# Nanobody mutations against a bacterial cytidine deaminase

The target is a bacterial cytidine deaminase.

Target sequence: MENKKLRELLAKSYSPYSKFKVAAIAIDNDGKEYYGVNVENAAYPSGLCAERSALFGSVAYGGKVGDFKEIHIISQLDDYISPCAGCRQVMTEFMKDDAKVFMYKNNAIDFRKVTIKELVPFPIRNDDIF

Starting nanobody, numbered sequentially along the chain: EVQLVESGGGLVQPGGSLTLSCAASGFAVKDWQTAWYRQAPGKKRELVAGIDDDGILNYMDSVKGRFTISRDNAKNSVYLQMNSLRAEDTAVYYCAATGPYPTYRQYWGQGTLVTVSS

Modelled complex:
Amino acid sequence: MENKKLRELLAKSYSPYSKFKVAAIAIDNDGKEYYGVNVENAAYPSGLCAERSALFGSVAYGGKVGDFKEIHIISQLDDYISPCAGCRQVMTEFMKDDAKVFMYKNNAIDFRKVTIKELVPFPIRNDDIF
Amino acid sequence: EVQLVESGGGLVQPGGSLTLSCAASGFAVKDWQTAWYRQAPGKKRELVAGIDDDGILNYMDSVKGRFTISRDNAKNSVYLQMNSLRAEDTAVYYCAATGPYPTYRQYWGQGTLVTVSS
């Protein structure tokens, strides 16, 4: 994953209402990269975060649910961004407990790294439903 | 107690090379994120290069291809090889280490001065 690409994706955010840009790169176990940016809506609940844009969109392009090893997240802030609780649950569907989440400052080189297990210790899993 | 001790700074001509060393104690360098930062007079401290617990390397754009961060787990040390030095590289260089989730406590060395001047 090229850190320059992560920062370049920020400019592609559709965020006219909040003016807050977020980008994400999801990486599967084969190293294939899937890109996402936040896409806002005038009805805010109809928008989509960068993480979900990357992960949900990946399925149509060969992404296999459960086979993602990394996700890299950046915002326009000079601070680490944390995924919201909804995006965290989405990540648990696509990523195993040992998969990594990278949260960058705007320079795209300073980051915090956690596992999915650390980020979401008690997610809803399919065996909790079936 | 976490400690980081830098060495290797000095005066060097443009185009020259230096190796900075950071001796770590109180944690294993293989287990934490470690990095070199620099601060030039009148400027904010900036990340130069980093290496994480998985060995992932990161560099600021202006030093890519000239600087190499590395670590020696047996000596519990982190290094910055600086080649093709320029006047703009003049700064105090700091070794830093960031502990794991959830606290991400950051620890700093005392700094070592690098001066690039003819």

All structures and binding effects here are model predictions, and experiments might show something different.

## Round 1: D54N

The binder's Asp54, in CDR2, forms salt bridges with the target's Lys100 and Lys113. Changing it to asparagine brings a large predicted loss, so the starting design remains the reference. The variant has no reliable pose. Asparagine keeps the shape of aspartate but is neutral, which suggests that the charge matters.

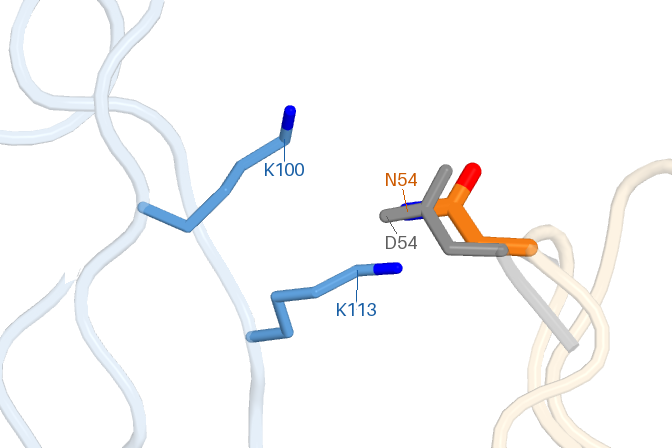
D54N beside Lys100 and Lys113, with the old side chain gray, the new one orange and target residues blue. Dashes in these pictures mark polar contacts in a single prediction; the text goes by what most predictions agree on, which may be fewer bonds.

## Round 2: N58S

Asn58 in CDR2 hydrogen-bonds to the target's Asn3 and rests against its Ile109 and Phe111. Serine scores above the reference and is carried forward. It touches Ile109 and hydrogen-bonds to that residue's backbone, while the binder's Asp61 gains a salt bridge to target Arg7. A shorter side chain may fit more easily against this target loop.

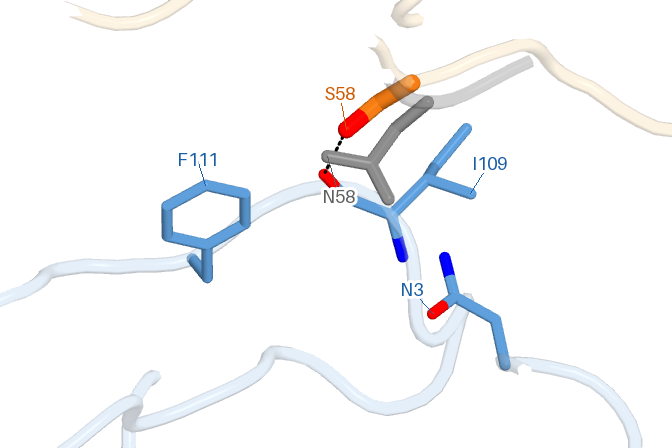
N58S with target Asn3, Ile109 and Phe111.

## Round 3: Y101H

In CDR3, Tyr101 lies against target Val114 and Glu118 and hydrogen-bonds to the Glu118 backbone. Histidine ranks about level, and the reference stands. Of those contacts it keeps only the packing against Glu118, and the binder's Asp61 bridge also disappears, so the lost interactions may contribute little.

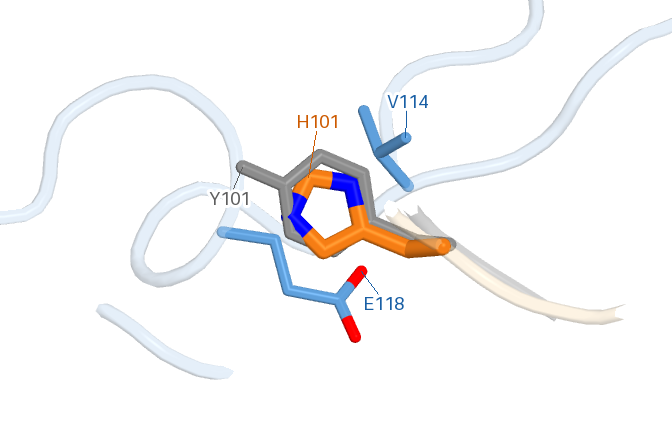
Y101H with target Val114 and Glu118.

## Round 4: D54Q

Glutamine replaces the binder's Asp54, the partner of target Lys100 and Lys113. The variant ranks far lower than the reference. It cannot be placed with confidence, and a longer neutral amide seems no substitute for the carboxylate.

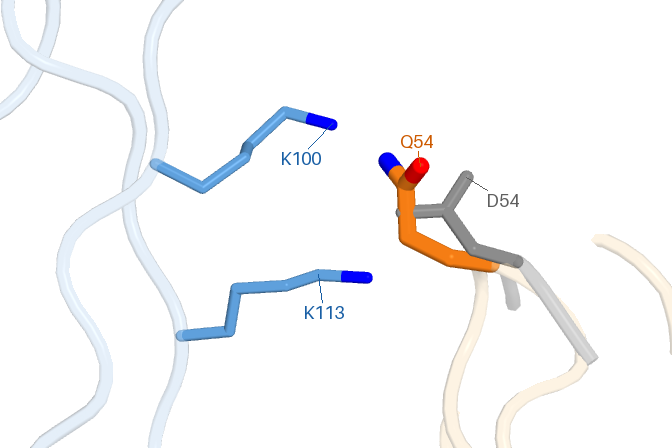
D54Q laid onto the reference pose, with target Lys100 and Lys113.

## Round 5: A28T and S58R

Ala28 in CDR1 has no lasting target contact, while Ser58 in CDR2 engages the target's Ile109. Together, threonine and arginine underperform the reference in silico and are dropped. Thr28 makes no stable contact either. Arg58 meets target Ile109 and Phe111 and hydrogen-bonds to the target's Tyr104. Its bulk or charge may be costly, although neither mutation is tested alone.

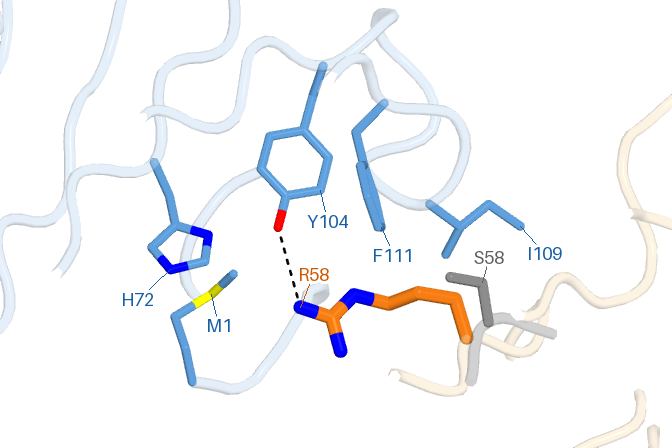
S58R with target Met1, His72, Tyr104, Ile109 and Phe111.

## Round 6: D53L

Asp53 in CDR2 forms a salt bridge with target Lys113. Leucine here is predicted to diminish binding sharply and is not kept. No dependable pose emerges, plausibly because a hydrocarbon side chain cannot balance the lysine's charge.

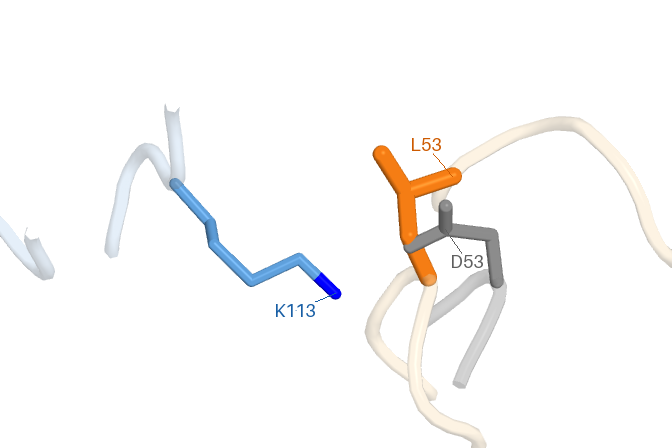
D53L laid onto the reference pose, with target Lys113.

## Round 7: D54Y

Tyrosine takes the place of the binder's Asp54, which bridges target Lys100 and Lys113. The result scores far below the reference, and its binding mode is uncertain. A bulky, uncharged ring probably offers the lysines much less than an acid does.

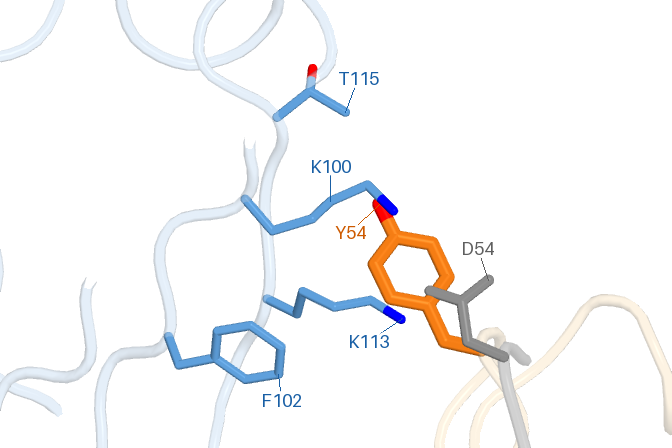
D54Y laid onto the reference pose, with target Lys100, Phe102, Lys113 and Thr115.

## Round 8: G99E

Gly99 in CDR3 makes no persistent contact with the target. Glutamate yields a predicted gain, so the reference now carries N58S and G99E. Glu99 has no regular partner either, leaving the gain unexplained by contacts. Replacing glycine might stiffen the loop, or the negative charge might suit the basic target site.

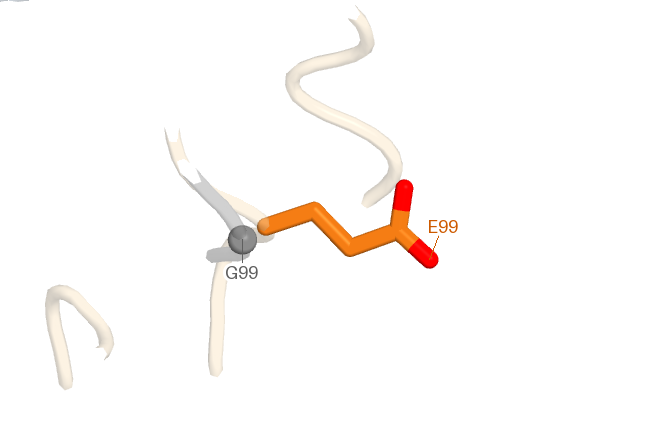
G99E, with no target residue near enough to be drawn.

## Round 9: D54W

The binder's Asp54, paired with target Lys100 and Lys113, becomes tryptophan. A large predicted loss against the new reference follows, with no trustworthy pose. Since small and large replacements fare alike, the missing charge is a likelier cause than size.

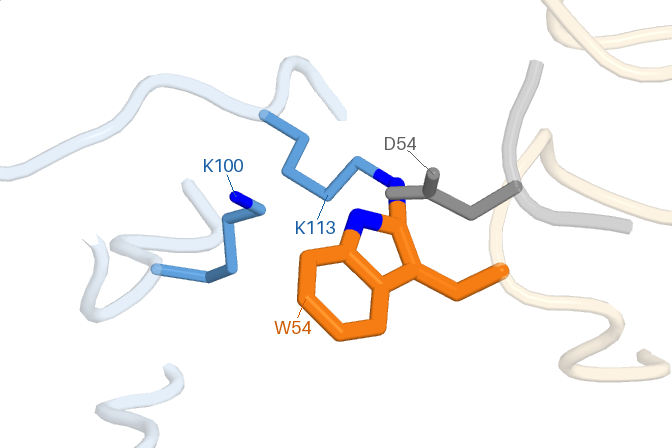
D54W with target Lys100 and Lys113.

## Round 10: Q33W

Gln33 in CDR1 hydrogen-bonds to the backbone of Phe111, in a target strand. Tryptophan ranks lower, so glutamine stays. The indole only grazes target Asp110 and Phe111, and the hydrogen bond is gone. A flexible amide probably reaches that backbone more readily than a rigid ring.

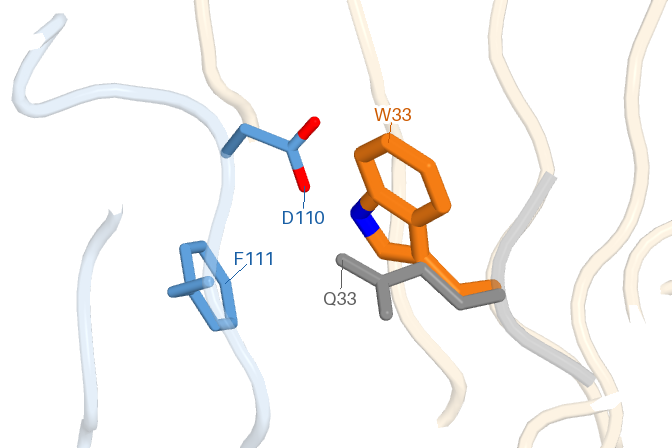
Q33W with target Asp110 and Phe111.

## Round 11: D54P and Y104N

Proline replaces the binder's Asp54, beside target Lys100 and Lys113, and asparagine replaces CDR3's Tyr104, which leans on target Arg112. In silico, the pair greatly underperforms the reference and finds no convincing pose. Losing Asp54 could account for this alone, so the effect of Y104N is unknown.

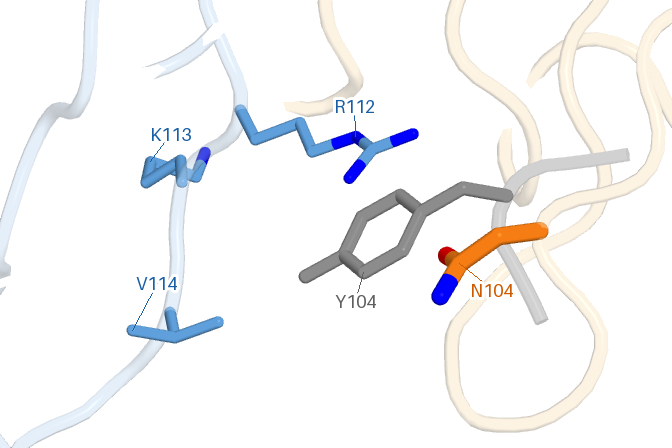
Y104N laid onto the reference pose, with target Arg112, Lys113 and Val114.

## Round 12: Y101D and Y104F

Both mutations fall in CDR3, where Tyr101 contacts target Val114 and Glu118, and Tyr104 contacts target Arg112. The variant scores on a par with the reference, which is retained. Asp101 keeps the packing but loses the backbone hydrogen bond and brings like charge near Glu118. Phe104 reaches Val114 as well as Arg112. The effects may cancel, or both may be small.

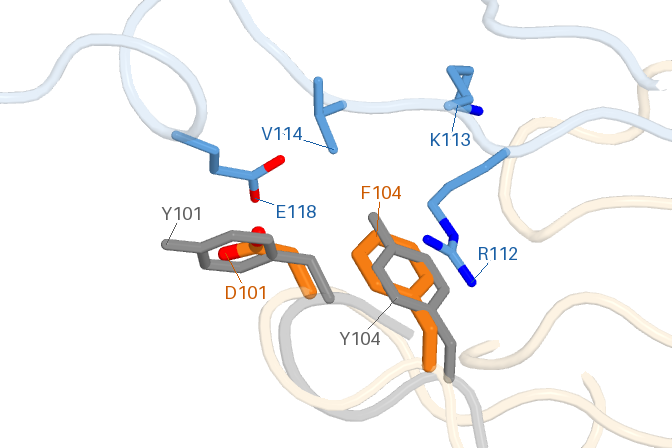
Y101D and Y104F with target Arg112, Lys113, Val114 and Glu118.

## Round 13: Y59L and Y104E

Tyr59 in CDR2 brushes target Ile109, and the binder's Tyr104 sits against target Arg112. Substituting leucine and glutamate is predicted to diminish binding, and neither is kept. Leu59 remains a marginal contact. Glu104 adds a salt bridge to Arg112, while the binder's Tyr101 loses its backbone hydrogen bond. An ion pair may not make up for an aromatic surface here, though Y59L could share the blame.

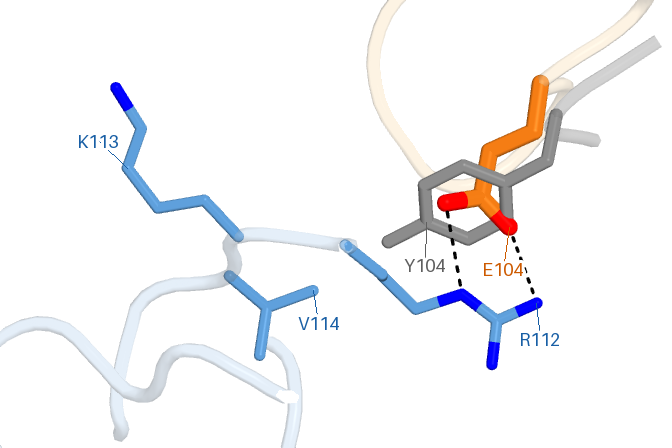
Y104E with target Arg112, Lys113 and Val114.

## Round 14: D53W and Y104L

The binder's Asp53, bridged to target Lys113, becomes tryptophan, and its Tyr104, against target Arg112, becomes leucine. This combination scores below the reference. Each new residue touches the old partner, but the salt bridge is gone, as is that from binder Asp54 to target Lys100. Weaker charge pairing is a plausible cause, with leucine's share unresolved.

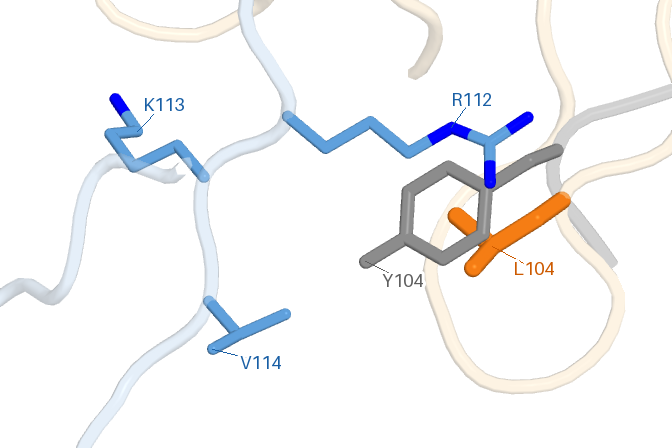
Y104L with target Arg112, Lys113 and Val114.

## Round 15: G55D and Y104F

Gly55 in CDR2 has no consistent target partner, whereas Tyr104 in CDR3 rests on target Arg112. With aspartate and phenylalanine, the design ranks higher and becomes the reference. Phe104 extends the packing to target Val114, although the binder's Tyr101 loses its backbone hydrogen bond. Asp55 makes no lasting contact but adds negative charge to the loop facing the lysines. Either mutation, or both, could be responsible.

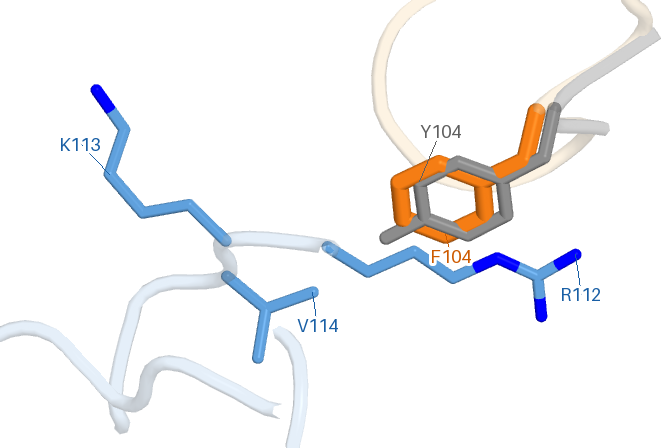
Y104F with target Arg112, Lys113 and Val114.

## Round 16: Y101L

The binder's Tyr101 still lies against target Val114 and Glu118. Leucine gives a predicted loss, leaving the reference unchanged. It touches the same residues, while binder Asp52 loses contact with target Phe111. Since histidine, and aspartate alongside Y104F, are tolerated in earlier rounds, the local contacts do not readily explain this result.

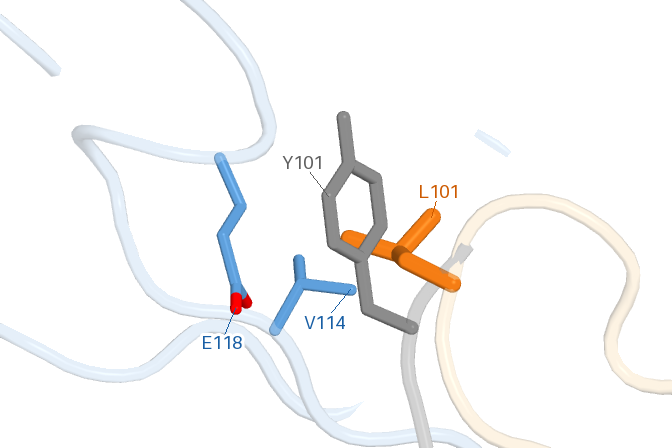
Y101L with target Val114 and Glu118.

## Round 17: D53R and Y59A

Within CDR2, Asp53 pairs with target Lys113, and Tyr59 skims target Ile109. The variant with arginine and alanine ranks lower than the reference. Ala59 still skims Ile109, but Arg53 finds no stable partner. The binder's Asp54 loses its bridge to Lys100, and its Asp52 leaves Phe111. Meanwhile, binder Ile56 gains contact with Lys113, and Tyr101 recovers its hydrogen bond. Charge reversal near the lysines probably outweighs these additions, though Y59A is not isolated.

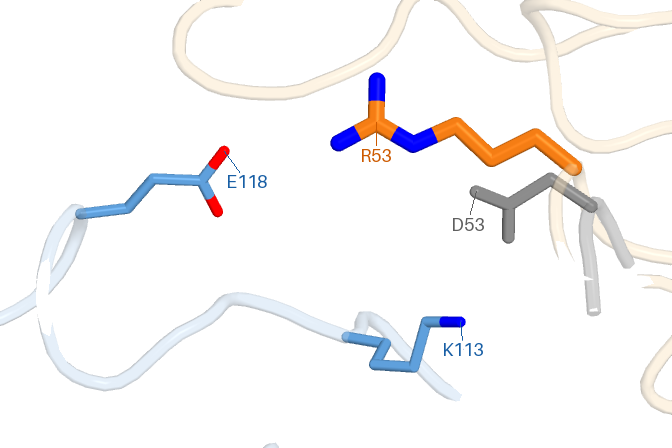
D53R with target Lys113 and Glu118.

## The final design: G55D, N58S, G99E and Y104F

The best design is the reference from round 15. It ranks far higher than the start, and its predicted interface is moderately confident.

Final sequence: EVQLVESGGGLVQPGGSLTLSCAASGFAVKDWQTAWYRQAPGKKRELVAGIDDDDILSYMDSVKGRFTISRDNAKNSVYLQMNSLRAEDTAVYYCAATEPYPTFRQYWGQGTLVTVSS

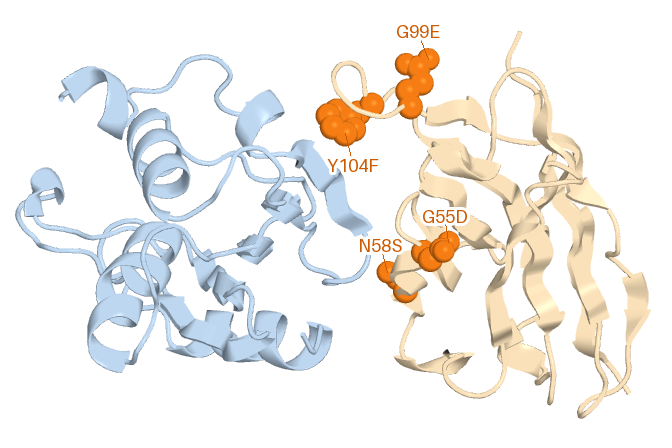
The final complex, with the target pale blue, the binder pale orange and the side chains that differ from the start as orange spheres.

## What this target wants from a binder

Above all, the predictions favor an acidic CDR2. The binder's Asp52, Asp53 and Asp54 gather around target Lys113, and Asp54 also reaches Lys100. Every variant lacking Asp54 shows a large predicted loss, and every one lacking Asp53 ranks lower.

Around this cluster, the predictions favor glutamine at binder position 33, bonded to the target's Phe111 backbone, and a small serine at 58 against target Ile109, although its hydrogen bond is absent from the final model. In CDR3, Tyr101 and Phe104 cover target Arg112, Val114 and Glu118. Glutamate is preferred to glycine at 99 without steady contact, while Asp55 and Phe104 are supported only as a pair.

Other modelled contacts go untested: binder Tyr37 hydrogen-bonds to target Asp110, Leu47 lies against Ile109 and Asp110, and Ile56 meets Phe102 and Phe111.

The predictions argue against removing the acids at binder positions 53 and 54, and against tryptophan at 33 or leucine at 101. Arginine at 58 and nonaromatic residues at 104 also appear unfavorable, though that evidence comes only from paired mutations.